# Mutating a Minibinder Against a Papain-Family Domain

The starting design is a 66-residue, largely helical minibinder. Its target is a peptidase C1A papain C-terminal domain-containing protein from Protostomia, possibly represented here by a single domain. At the outset, the binder has no reliable placement on this target. All structures and outcomes below come from computation, and none from experiment.

Target sequence: MITADVREGTYVKQPYGLICFQGQEIEMLKLLAQHGPIAVAVDATTWHNYIGGIIQFHCSSNINHAVQIVGYDLTGDVPYYIIRNSWGADFGDHGFIYIKYGENLCGLTVEVSHLNVTDYQ

Starting binder sequence: ESEFERADREQEELFSYLAERFGRGRAKRIMRPWLAANRRYLRNPTPETLAGIENVLRAIRREYVN

Each variant mutates the working design, the best binder so far, and is compared with it.

## 1. S16D

S16D places a negative charge in the binder's first helix, where serine has no assignable partner. With S16D in place, the target is predicted to be engaged less well than by the working design. The placement stays uncertain, so contacts cannot explain the loss, and S16 remains.

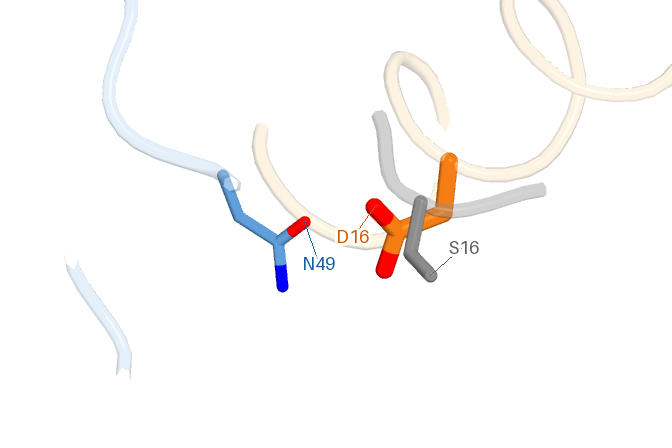
S16D is shown near target N49, with the old side chain gray, the new one orange and target residues blue, as in all the close-ups. Each close-up shows one of several predicted models, with close polar atoms joined by dashes; the description keeps to bonds found in a majority of the models.

## 2. Q11E

Q11, also in the first helix and without defined contacts, becomes the similarly shaped but acidic glutamate. Relative to the working design, Q11E makes a poorer predicted binder. No dependable pose emerges, and the mutation is dropped.

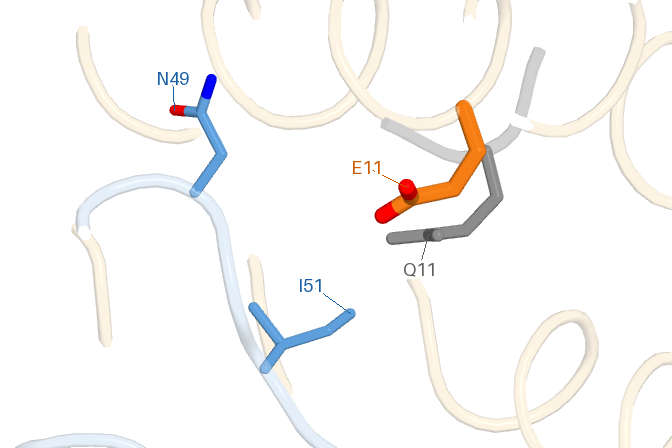
Q11E is shown with target N49 and I51.

## 3. Q11I

Q11I gives the same unplaced position a branched, hydrophobic side chain. Given Q11I, the model would expect diminished binding. The binder is still unsettled. Neither charge nor hydrophobicity has helped here, and glutamine stays.

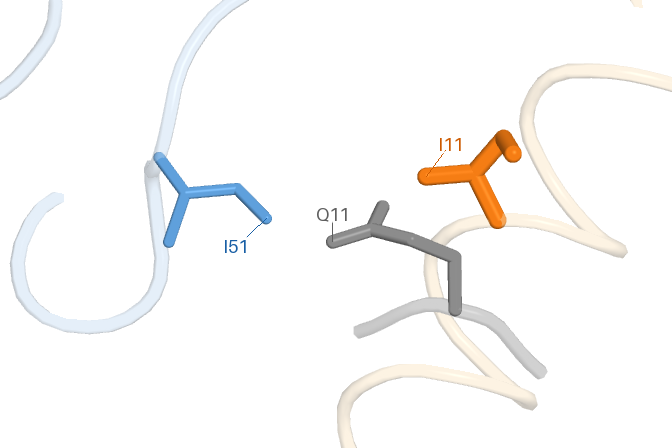
Q11I is shown with target I51.

## 4. K28F

K28 lies in the binder's second helix and has no established partner. K28F exchanges its flexible, positive side chain for an aromatic ring. The target is predicted to be engaged less well than by the working design. Without a trustworthy pose the cause is unclear, and lysine is retained.

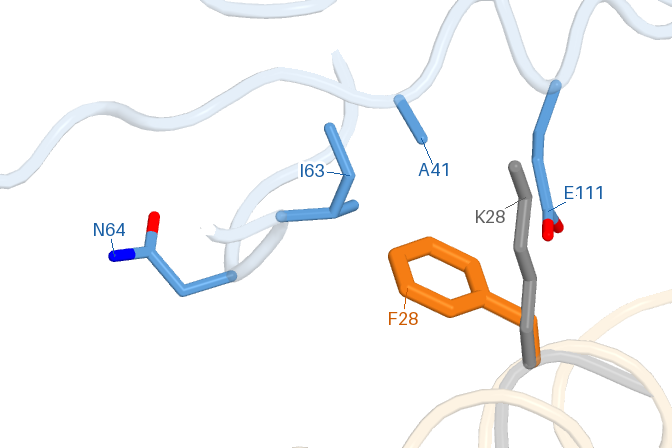
K28F is shown with target A41, I63, N64 and E111, the old binder laid onto the new pose.

## 5. N38F

N38F replaces a small polar residue in the second helix, whose contacts are unknown, with a bulky nonpolar one. The mutation makes a poorer binder in the prediction. The added hydrophobic surface finds no definite docking site, and N38 stays.

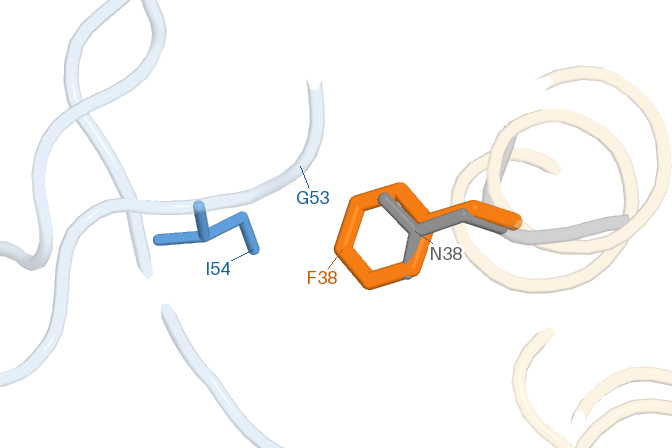
N38F is shown with target G53 and I54, the old binder laid onto the new pose.

## 6. R24Q

R24Q removes a positive charge early in the second helix, where arginine has no assigned contact. Given R24Q, the model would expect weaker binding. The orientation remains unresolved, offering no structural explanation, and arginine is kept.

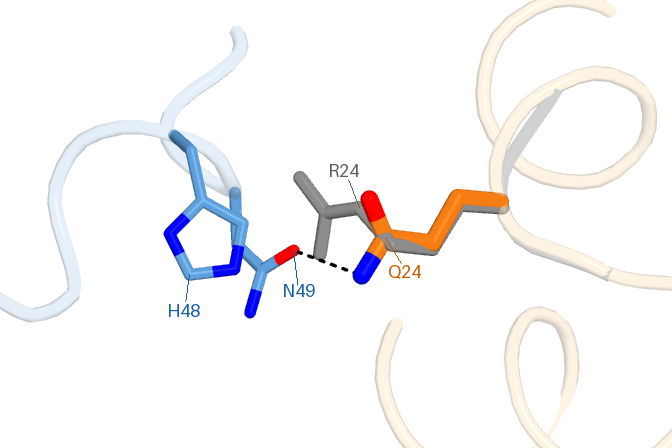
R24Q is shown with target H48 and N49, the old binder laid onto the new pose.

## 7. W34S

W34S shrinks a tryptophan in the second helix, as yet without a known partner, to serine. With W34S in place, predicted engagement is worse than for the working design. Losing a large nonpolar surface could affect folding or docking, but the uncertain pose cannot distinguish these. W34 remains.

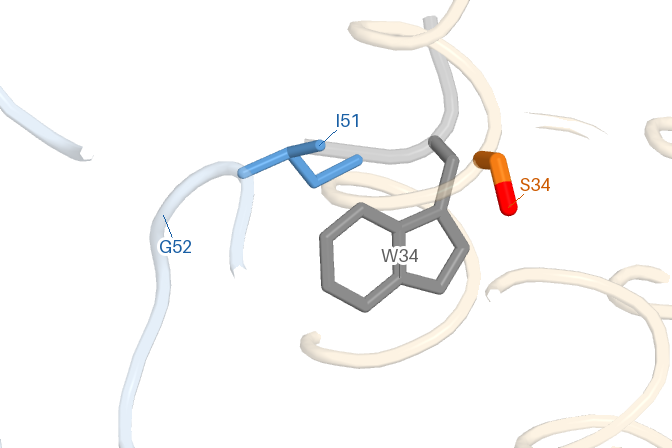
W34S is shown with target I51 and G52.

## 8. F4M

F4, near the start of the first helix, likewise has no defined contacts. F4M replaces its rigid ring with a flexible, still hydrophobic chain. Relative to the working design, F4M makes a far better predicted binder.

The binder now has a credible pose, with M4 resting against F57 in a target loop. Methionine can bend to follow an aromatic face, which may suit this site better than a rigid ring does. F4M joins the working design.

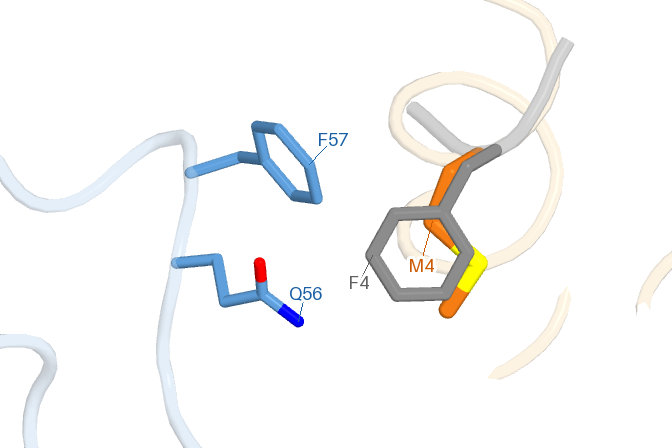
F4M is shown with target Q56 and F57.

## 9. E1Y

E1Y puts tyrosine at the binder's N-terminus, where glutamate makes no persistent contact with the target. Given E1Y, the model would expect diminished binding. Tyrosine finds no steady partner either, so the contacts leave the decline unexplained. E1 stays.

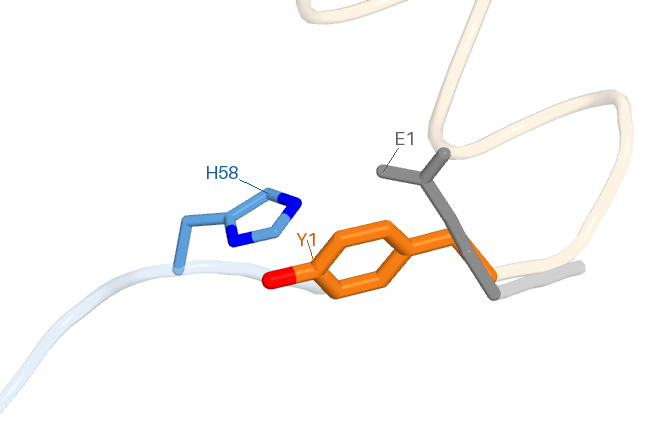
E1Y is shown with target H58.

## 10. E5Q

Binder E5, in the first helix, lies against target F57 and H58 and hydrogen-bonds to H58. E5Q preserves its shape but removes its charge. With E5Q in place, the target is predicted to be engaged far less well than by the working design.

The binder loses its defined pose. Since the two side chains are so alike in size, the carboxylate probably matters, perhaps as a stronger hydrogen-bond acceptor for histidine. Glutamate is retained.

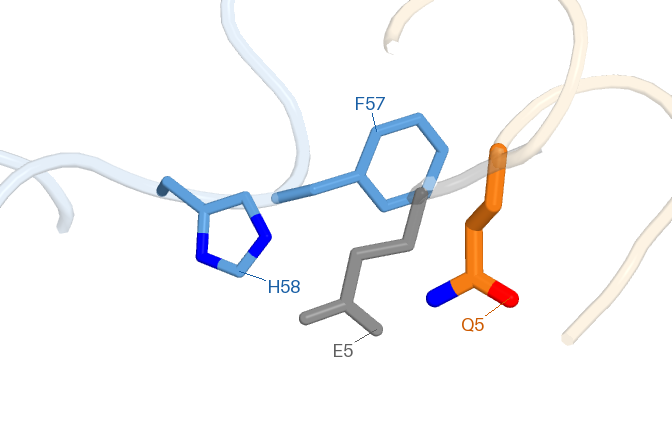
E5Q is shown with target F57 and H58.

## 11. E5G

E5G removes the whole side chain that meets target F57 and H58. Relative to the working design, it makes a poorer predicted binder. Again the pose becomes unreliable. Both replacements lack the carboxylate, consistent with a role for that group, although this does not explain why glutamine costs more than glycine. E5 remains.

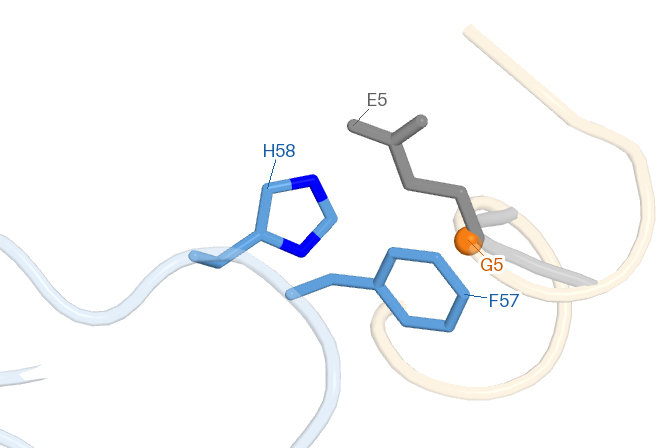
E5G is shown with target F57 and H58, the variant laid onto the earlier design's pose.

## 12. L42E

Binder L42, late in the second helix, makes a nonpolar contact with target I54. L42E introduces an acid there. Given L42E, the model would expect improved binding.

E42 keeps the I54 contact, also touches target G53, and hydrogen-bonds to the backbone of I54. A loop can expose polar backbone even at a hydrophobic residue. Glutamate probably suits this spot because its carbon chain packs while its tip accepts a hydrogen bond, something leucine's side chain cannot do. L42E is carried forward.

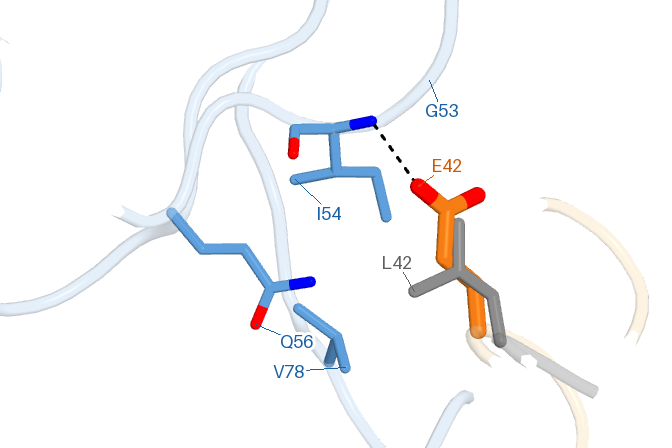
L42E is shown with target G53, I54, Q56 and V78.

## 13. P45V

P45 sits in the binder loop after the second helix, touching target D77. With P45V in place, the target is predicted to be engaged far better than by the working design.

V45 still touches D77 and adds a hydrogen bond to it through the binder's backbone. Nearby, binder E42 gains backbone-to-backbone hydrogen bonds with target D77 and V78, and packs against V78. Proline has no amide hydrogen and restricts the chain, so replacing it plausibly supplies a donor and lets the two backbones align. The gain may owe more to losing proline than to valine itself. P45V enters the working design.

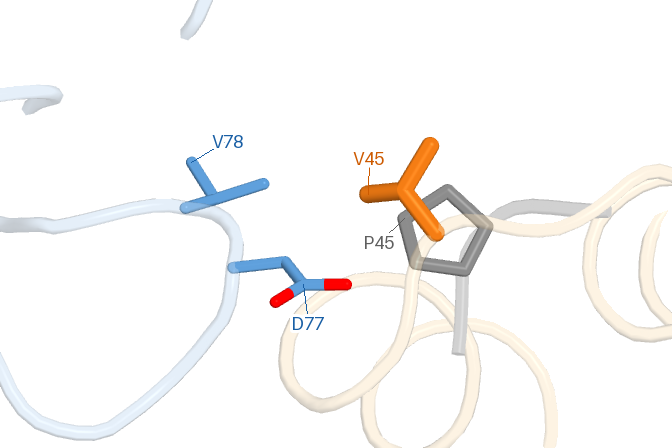
P45V is shown with target D77 and V78.

## 14. M4W

M4W puts a large, rigid ring system where the binder's methionine meets target F57. Relative to the working design, M4W makes a poorer predicted binder.

W4 touches both F57 and Q56 of the target, so broader contact need not mean a better fit. Phenylalanine and tryptophan each fare worse than methionine, suggesting that this position favors a slim, adaptable chain. M4 stays.

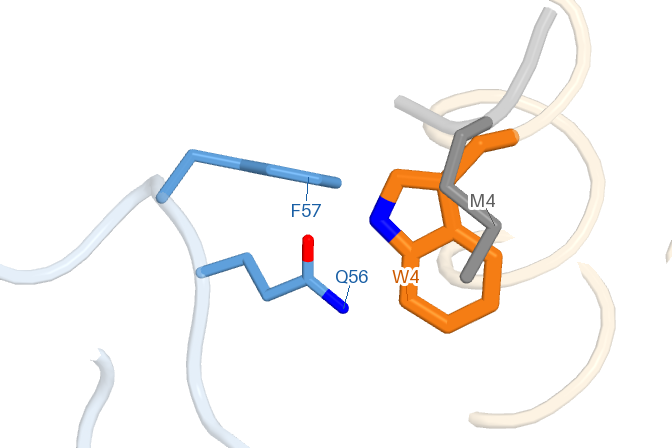
M4W is shown with target Q56 and F57.

## 15. R43N

Binder R43, at the end of the second helix, forms a salt bridge with target D73, a hydrogen bond to T75 and a backbone-to-backbone hydrogen bond with D77. R43N shortens and neutralizes it. Given R43N, the model would expect essentially unaltered binding.

N43 keeps only the backbone bond. The lost interactions apparently add little, perhaps because water competes for these polar groups. With no clear gain, the working design keeps R43.

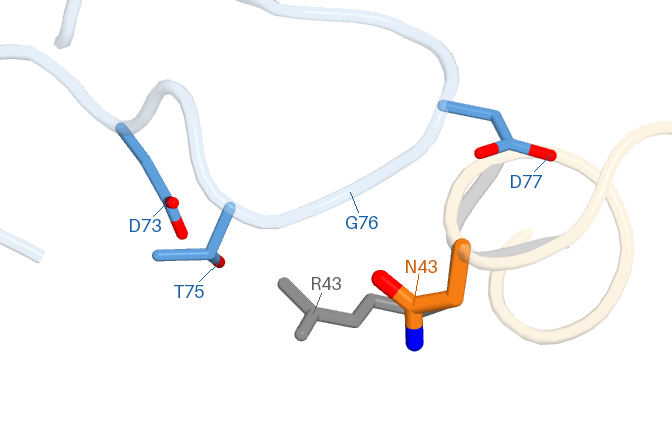
R43N is shown with target D73, T75, G76 and D77.

## 16. Q11F

In the docked working design, binder Q11 only grazes target I51. Q11F offers an aromatic ring at this first-helix position. With Q11F in place, predicted engagement is worse than for the working design.

F11 does pack against I51. Binder S16 gains a hydrogen bond to target N49, and binder R24 gains one to the backbone of target Y50, but binder W34 loses contact with target G52. The ring may shift the helices at a net cost. Glutamate and isoleucine also fared worse here, before any pose was defined, so a shared cause is uncertain. Q11 remains.

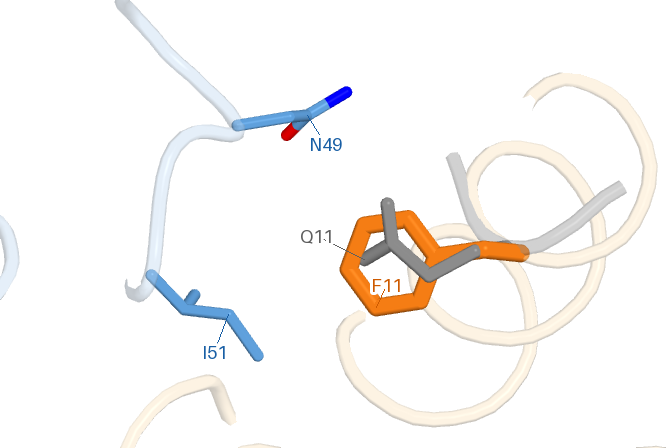
Q11F is shown with target N49 and I51.

## The final design

The best design is F4M+L42E+P45V. It has a confidently modelled interface and is predicted to bind far better than the starting design.

Final binder sequence: ESEMERADREQEELFSYLAERFGRGRAKRIMRPWLAANRRYERNVTPETLAGIENVLRAIRREYVN

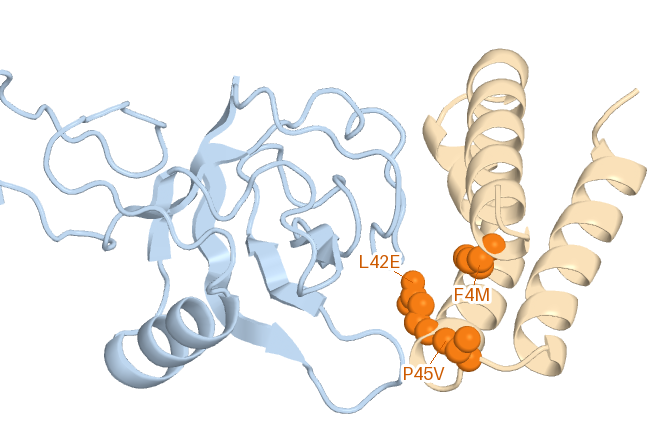
The whole final complex is shown with the target pale blue, the binder pale orange and the side chains changed by F4M+L42E+P45V as orange spheres.

## What this target wants

The predictions favor a binder that covers hydrophobic residues in the target's loops and pairs with their backbone. Target F57 is met by binder M4, E5 and D8. Flexible methionine is preferred to an aromatic at position 4, and glutamate to glutamine or glycine at position 5, although the E5 hydrogen bond to target H58 is not among the final contacts.

Around target N49, I51 and G52, the binder presents the nonpolar side chains of F15, M31, W34 and L35. Binder K28 also lies against I51 and hydrogen-bonds to the backbone of target D90, while binder R24 bonds to the backbone of target H48. The mutations tried at 24, 28 and 34 all lowered predicted binding, though before the binder had a settled pose.

Along target G53, I54, D77 and V78, the predictions favor glutamate at binder position 42 and a residue with a free backbone amide, such as valine, at 45. Position 43 contributes a backbone bond, and its salt bridge appears dispensable. They argue against proline at 45, aromatic bulk at 4 or 11, and removing the acid at 5.